Researcher: The target is a DUF4258 domain-containing protein from Cyanophyceae.

Target sequence: MRVETQFLTPTEIGRELEKLTSKKMSGMQVNRILQEIKLQRKVANVWEPTILGRGLSIILPYTGKNNYSGFQVKWSTDVIGLIKYHIESDA

Starting nanobody: EVQLVESGGGLVQPGRSLTLSCAASGFTVKNNIGGWYRQAPGKQRELVAAIYYEVSVYADSVKGRFTISRDNAKNSIYLQMNSLRPEDTALYYCAGLDINSDKDQYWGQGTQVTVSS

Co-folded model of the target and the binder:
Amino acid sequence: MRVETQFLTPTEIGRELEKLTSKKMSGMQVNRILQEIKLQRKVANVWEPTILGRGLSIILPYTGKNNYSGFQVKWSTDVIGLIKYHIESDA
Amino acid sequence: EVQLVESGGGLVQPGRSLTLSCAASGFTVKNNIGGWYRQAPGKQRELVAAIYYEVSVYADSVKGRFTISRDNAKNSIYLQMNSLRPEDTALYYCAGLDINSDKDQYWGQGTQVTVSS
């Protein structure tokens, strides 16, 4: 039986991590940790998943204010465990 | 120098099992990300499974059938593949990511898995 995977924004992941660790976690902090664990890199001021990160993320188009368009990277909830252990085990 | 050496591939019938092994040197699996990827002809290399400390993640297509594990004493990463299907046919690569390095992912040479009746 296949388990359906949910995908969350970095901000939403931060909220889930706050529930688990009792520490505030912004979307910006989540993005930094995703970079530290090699799931993404910053290219020309844009977050881009690595080959590992592409296996754990989806990229969705969106239209922002004033008809600006862009892309939003959402991450499998499976990364929450990776992030949590990285924070707890990284000296 | 980092070396990742895969083994355990082969030709098997659908529904059967295989275990892939990856022996690492110059790279410590205990503190880093280990993973298995696969590439079928005409397709992009895709994540199968990754392990970091006590957390394992899997591609949706293999969840419940494949299990990644490691043996820190042997500095090795394993992939147990159960209930194999023809769609699992691919070249399987061991991969390593050094958390504290700016270097890209390290790759093994690949081991072929063919699932055919």

Modeller: All structures and binding changes here come from computational predictions of the interface, not from measurements.

Researcher: Numbering each chain sequentially, the first candidate is V57L in the nanobody's CDR2. What does it do?

Modeller: Val57 rests against the target's Leu56, Asp78 and Leu82. Leucine is strongly disfavored by the calculation relative to the starting design. No reliable binding geometry emerges. Both side chains are hydrophobic, so the likely problem is shape, with leucine reaching too far for this space.

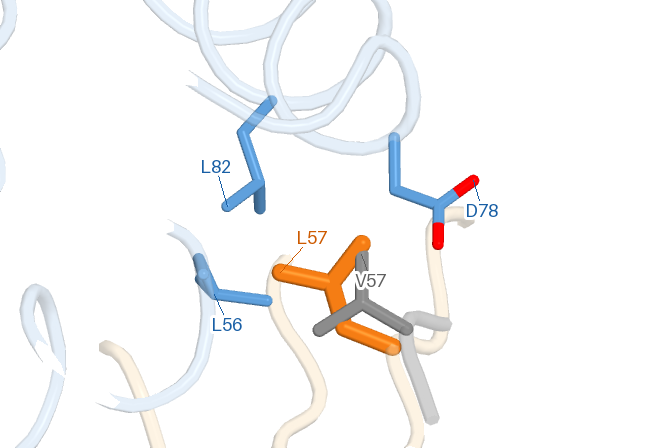
V57L beside target Leu56, Asp78 and Leu82, with the old side chain gray, the new one orange and target residues blue. Throughout, dashed lines are the polar contacts of just the one model drawn; the text goes by what most predictions agree on, which may be fewer bonds.

Researcher: What about Y52N, also in CDR2?

Modeller: Tyr52 lies against target Leu82 and His86 and hydrogen-bonds to the histidine. Predicted affinity decreases sharply, so the starting design stays. The complex becomes uncertain. Asparagine can form hydrogen bonds, but probably lacks the reach and packing surface of the ring.

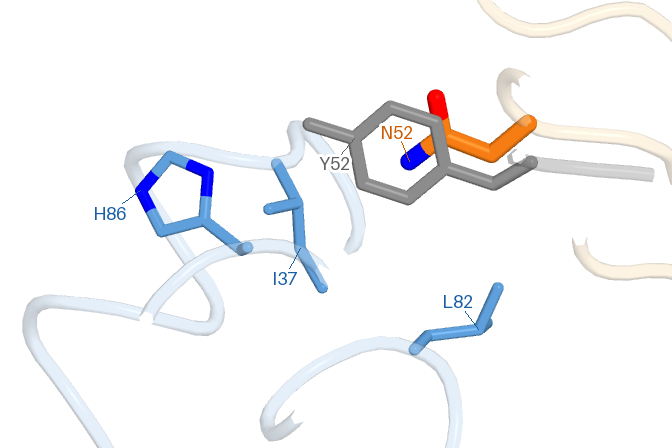
Y52N near target Ile37, Leu82 and His86.

Researcher: And S56A in the same loop?

Modeller: The binder's Ser56 has no consistent target contact. The mutation is predicted to be helpful, giving a new best design so far. Alanine has no steady partner either, but contacts shift elsewhere: binder Tyr37 gains a hydrogen bond to the backbone of target Ile51, binder Ile33 reaches target Leu39, and binder Tyr52 trades target Leu82 for Tyr85. The effect may be indirect, through how the loop sits.

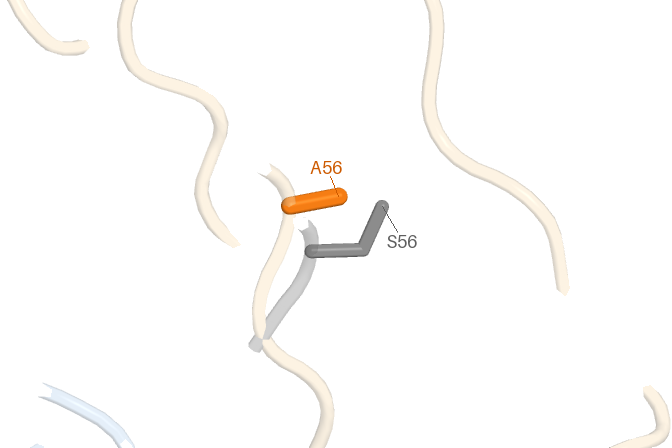
S56A, with no target residue close enough to draw.

Researcher: With Ala56 kept, how does G35E/Y52W/V57Y fare?

Modeller: Gly35 in CDR1 grazes target Leu52. Tyr52 meets target Ile37, Tyr85 and His86, and Val57 meets target Leu56, Asp78 and Leu82. The combination brings a large predicted loss and is dropped. The nanobody cannot be placed with confidence. Enlarging all three residues could crowd the interface, though no single mutation can be blamed.

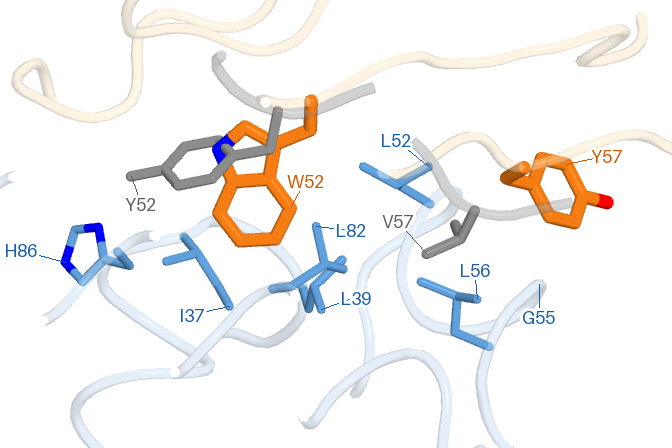
Y52W and V57Y among target residues including Ile37, Leu56, Leu82 and His86.

Researcher: What happens with Q105L in CDR3?

Modeller: Gln105 leans on target Ile51. This candidate badly underperforms the best design so far in silico. Leucine might seem a natural partner for isoleucine, but there is no dependable model of the complex to explain the result.

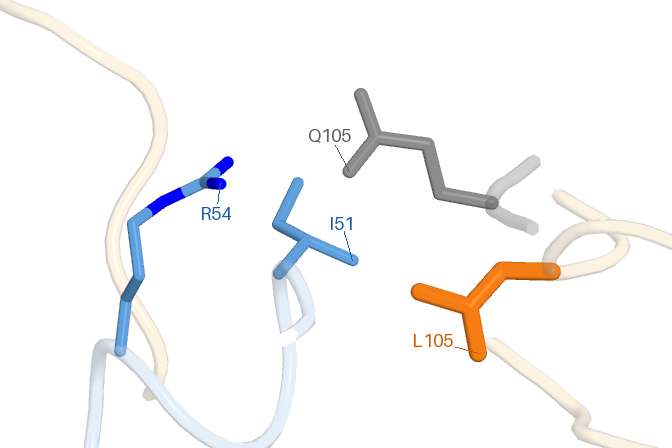
Q105L beside target Ile51 and Arg54.

Researcher: And Q105M at that position?

Modeller: It replaces the same glutamine against target Ile51. Predicted affinity decreases, though less than with leucine, and glutamine stays. Methionine keeps the Ile51 contact, but the contact changes that accompanied S56A are reversed. An unbranched chain may fit better than a branched one here, with glutamine's polar tip suiting the surroundings best.

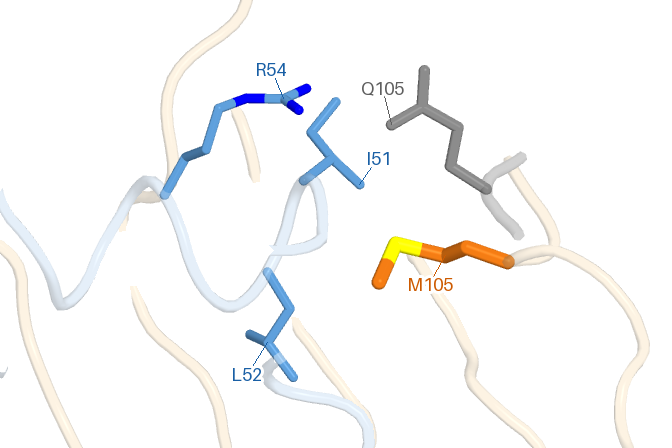
Q105M beside target Ile51, Leu52 and Arg54.

Researcher: How about I33W in CDR1?

Modeller: Ile33 touches the target's Ile37, Lys38, Leu39 and Leu52. Tryptophan is favored by the calculation and joins Ala56 in the best design so far. It hydrogen-bonds to the backbone of target Ile37 and packs against Leu39, Leu52 and Leu82. The indole plausibly suits this patch by pairing a broad nonpolar face with a hydrogen-bond donor, although binder Tyr37 loses its bond to target Ile51.

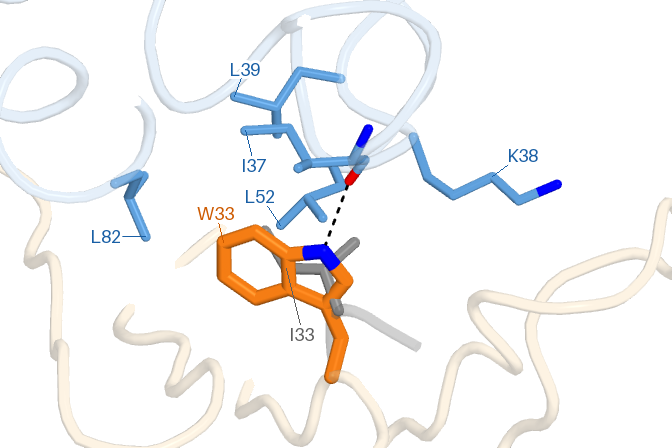
I33W among target Ile37, Lys38, Leu39, Leu52 and Leu82.

Researcher: On that background, what does L97P do?

Modeller: Leu97 in CDR3 sits against target Lys38. Proline is predicted to be very harmful here and is not kept. It makes no lasting target contact. Binder Ile99 also loses target Ile37 and Lys38, and binder Ser101 loses its backbone hydrogen bond to Lys38. Proline's constrained backbone probably redirects the loop in this setting.

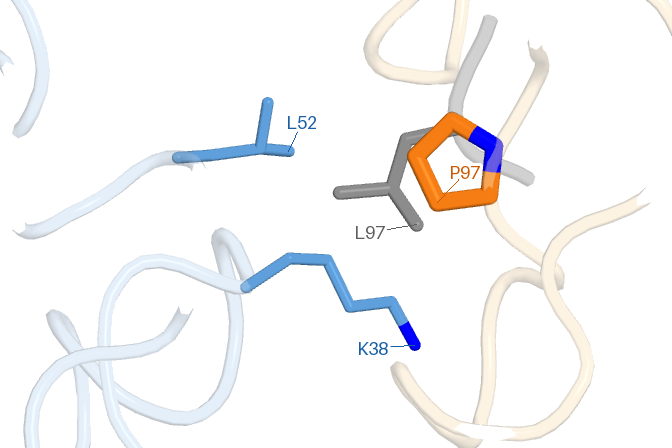
L97P near target Lys38 and Leu52.

Researcher: What is predicted for W33D/Y53W/V57R?

Modeller: Trp33 bonds to the backbone of target Ile37 amid several leucines, Tyr53 in CDR2 touches target Tyr85, and Val57 contacts target Leu56, Asp78 and Leu82. The calculation strongly disfavors the set, so it is discarded. No trustworthy arrangement is found. Two charges in largely nonpolar surroundings could be costly, even with target Asp78 near the arginine, but the individual effects cannot be separated.

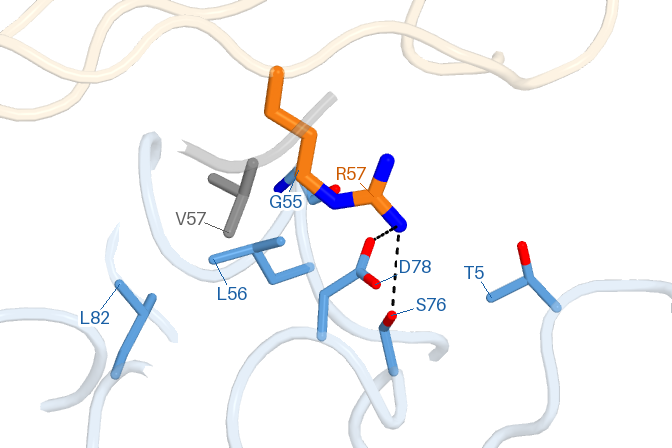
V57R with nearby target residues including Leu56, Asp78 and Leu82.

Researcher: And E54Y/V55N/D102Q?

Modeller: In CDR2, Glu54 touches target Tyr85, and Val55 touches target Leu82 and Tyr85. Asp102 in CDR3 just brushes target Lys38. The result is a predicted loss against the best design so far. Tyr54 and Gln102 keep their predecessors' contacts, while Asn55 retains only Leu82. Poorer nonpolar packing at 55 may contribute, though that mutation is not isolated.

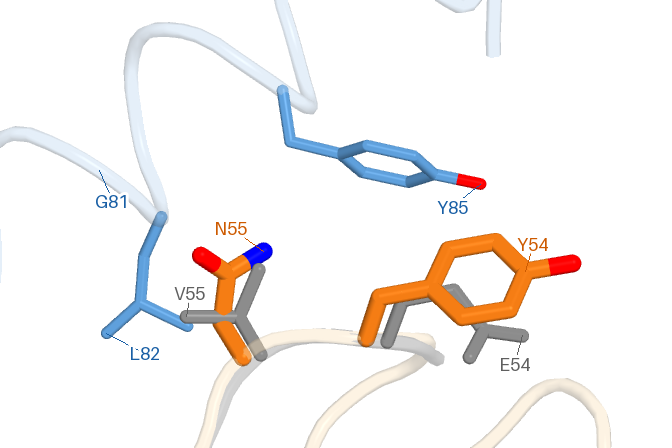
E54Y and V55N beside target Gly81, Leu82 and Tyr85.

Researcher: What does Y53R do alone?

Modeller: Tyr53 rests on target Tyr85. The swap is predicted to be harmless but no real improvement, so tyrosine stays. Arginine touches the same ring, suggesting that its long side chain can supply similar packing.

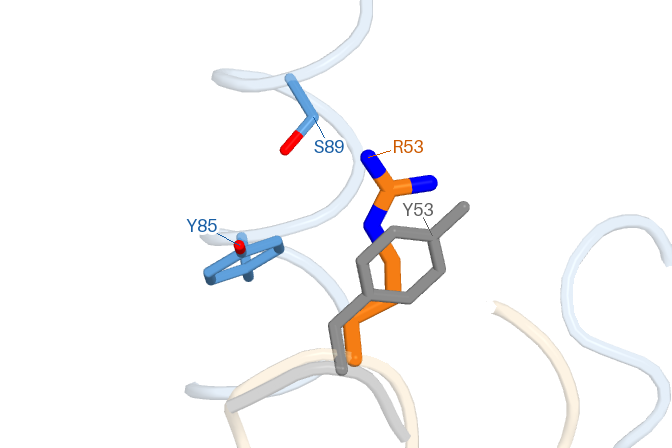
Y53R near target Tyr85 and Ser89.

Researcher: How does N31G/W33I/L97P compare?

Modeller: Asn31 in CDR1 has no regular target partner. Trp33 bonds to the backbone of target Ile37 and touches Leu39, Leu52 and Leu82, while Leu97 meets target Lys38. This candidate outperforms the best design so far in silico and takes its place.

The nanobody shifts on the target. Gly31 makes no steady contact, Ile33 meets target Ile37, Leu39 and Leu52, and Pro97 touches target Lys38. Binder Asn32 gains a hydrogen bond to that lysine, and binder Tyr37 bonds to the backbones of target Ile51 and Gly55. Losses include the salt bridge from binder Lys63 to target Asp78. Since L97P alone is a large predicted loss, its effect seems to depend on its companions. A flexible glycine or a smaller residue at 33 may allow a pose that accommodates it.

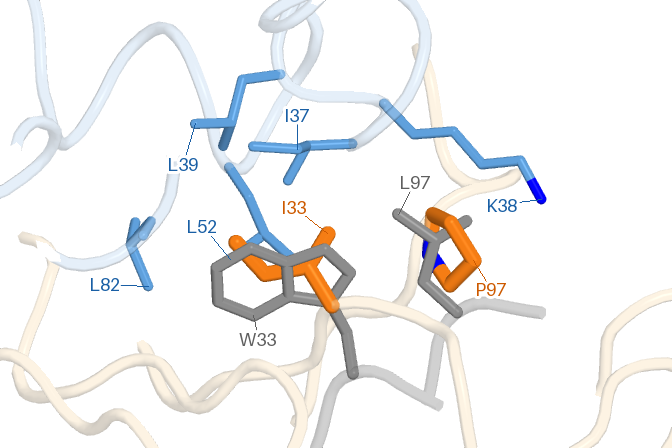
W33I and L97P among target Ile37, Lys38, Leu39, Leu52 and Leu82.

Researcher: Carrying those three forward, what about I33F/V57Y/P97W?

Modeller: Ile33 sits against target Ile37, Leu39 and Leu52, Val57 against target Leu56, Asp78 and Leu82, and Pro97 against target Lys38. Predicted affinity decreases steeply, and none is kept. The binding mode is unresolved. Three aromatic rings may be too bulky, and the result matches the other candidates that enlarge position 57, without singling it out.

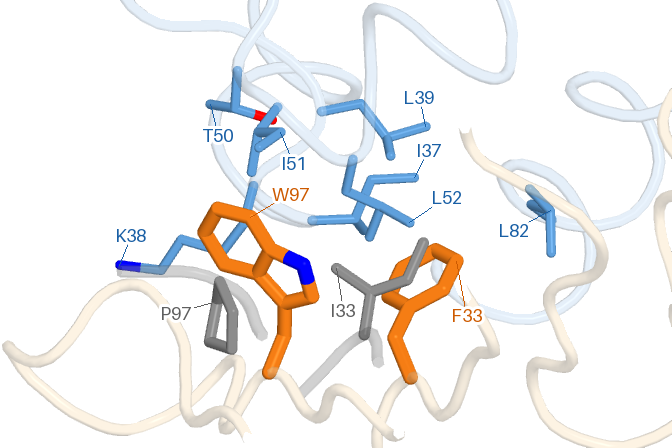
I33F and P97W with target residues including Ile37, Lys38, Leu39 and Leu52.

Researcher: What comes of V55Q/N100S/S101Y?

Modeller: Val55 contacts target Leu82 and Tyr85. In CDR3, Asn100 makes a backbone hydrogen bond to target Arg41, and Ser101 skims target Ile51 and Arg54. Predicted affinity is about unchanged, so the best design so far stands. Gln55 keeps only Tyr85, Ser100 hardly reaches Arg41, and Tyr101 lies against that arginine. The new packing may offset what is lost.

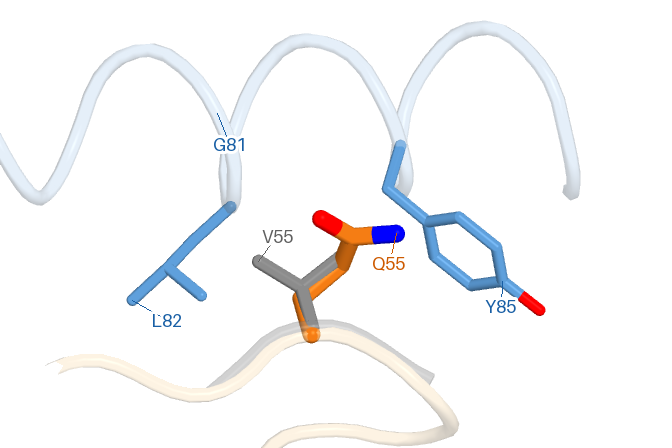
V55Q beside target Gly81, Leu82 and Tyr85.

Researcher: And V55H by itself?

Modeller: Val55 again starts against target Leu82 and Tyr85. Histidine is predicted to be harmful, so valine remains. The ring keeps both contacts and adds target Gly81, so the contacts alone do not explain the loss. Its rigid, polar shape may fit less comfortably against this helix.

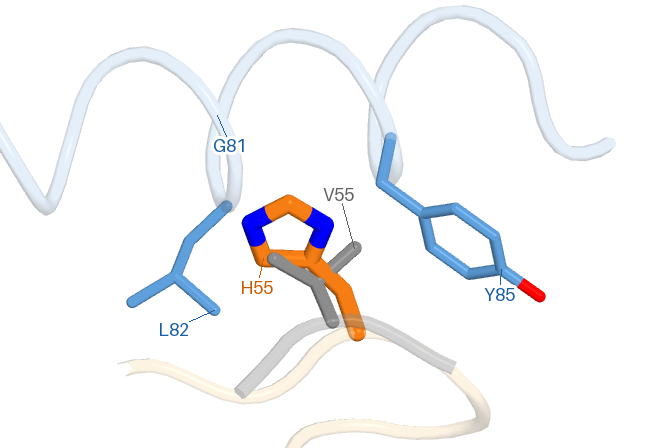
V55H beside target Gly81, Leu82 and Tyr85.

Researcher: What about N100V/S101Y/D102Y, all in CDR3?

Modeller: Asn100 has its backbone bond to target Arg41, Ser101 lightly touches target Ile51 and Arg54, and Asp102 lies against that same Arg54. The calculation has no clear preference, and the mutations are not adopted. Val100 has no stable contact, while Tyr101 and Tyr102 only graze target Arg41 and Glu48, respectively. This stretch of the loop probably contributes little to predicted affinity.

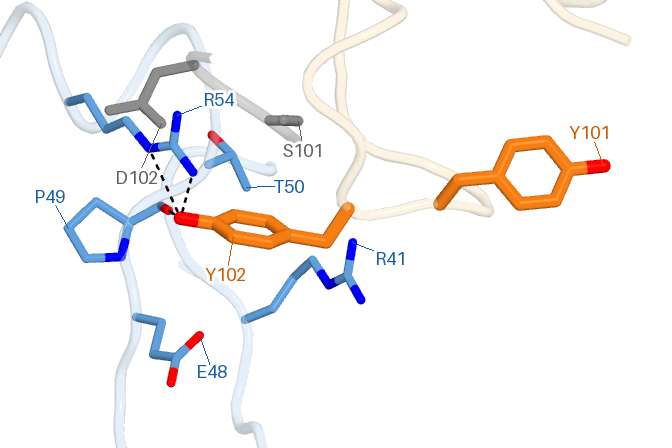
S101Y and D102Y near target Arg41, Glu48 and Arg54, with the old binder laid onto the new pose.

Researcher: How does I33T/Y53H/G96A fare?

Modeller: Ile33 contacts target Ile37, Leu39 and Leu52, Tyr53 contacts target Tyr85, and Gly96 in CDR3 brushes target Leu52. The candidate underperforms in silico and is set aside. Thr33 hydrogen-bonds to the backbone of target Ile37 and keeps Leu52 but loses Leu39. His53 keeps Tyr85, Ala96 grazes target Ile51, and binder Ala95 moves from target Leu52 to Ile51. Reduced hydrophobic coverage at 33 is one possible cause among the three changes.

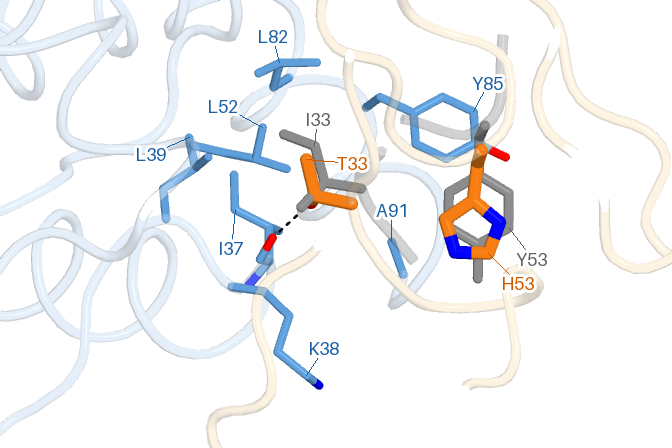
I33T and Y53H with target residues including Ile37, Leu39, Leu52 and Tyr85.

Researcher: Which design is best overall?

Modeller: The one carrying N31G/S56A/L97P relative to the start. It shows a large predicted gain and a confidently modelled interface.

Final sequence: EVQLVESGGGLVQPGRSLTLSCAASGFTVKGNIGGWYRQAPGKQRELVAAIYYEVAVYADSVKGRFTISRDNAKNSIYLQMNSLRPEDTALYYCAGPDINSDKDQYWGQGTQVTVSS

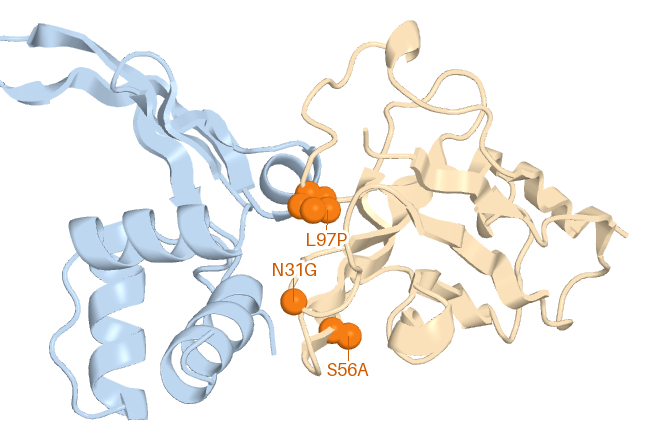
The whole final complex, with the target pale blue, the binder pale orange and side chains that differ from the start as orange spheres.

Researcher: What does this target want from a binder?

Modeller: The predictions favor close nonpolar packing on its helices, supported by hydrogen bonds. In CDR2, that means compact Val57 against target Leu56, Asp78 and Leu82, the Tyr52 ring reaching and bonding to target His86, and Val55 against target Leu82 and Tyr85. Alanine is preferred to serine at binder position 56, apparently indirectly.

Binder position 33 suits a hydrophobic residue facing target Ile37, Leu39 and Leu52. Tryptophan is favored alongside Asn31 and Leu97, but isoleucine with Gly31 and Pro97 does better as a set. In that design, binder Asn32 bonds to target Lys38, while framework Tyr37, Leu47 and Trp107 cover target Ile51, Gly55 and Leu56. Binder positions 53 and 100 to 102 appear more tolerant.

The predictions argue against enlarging binder residue 57, shortening Tyr52 to asparagine, putting histidine at 55, replacing Gln105 with leucine or methionine, or introducing Pro97 while Asn31 and Trp33 remain.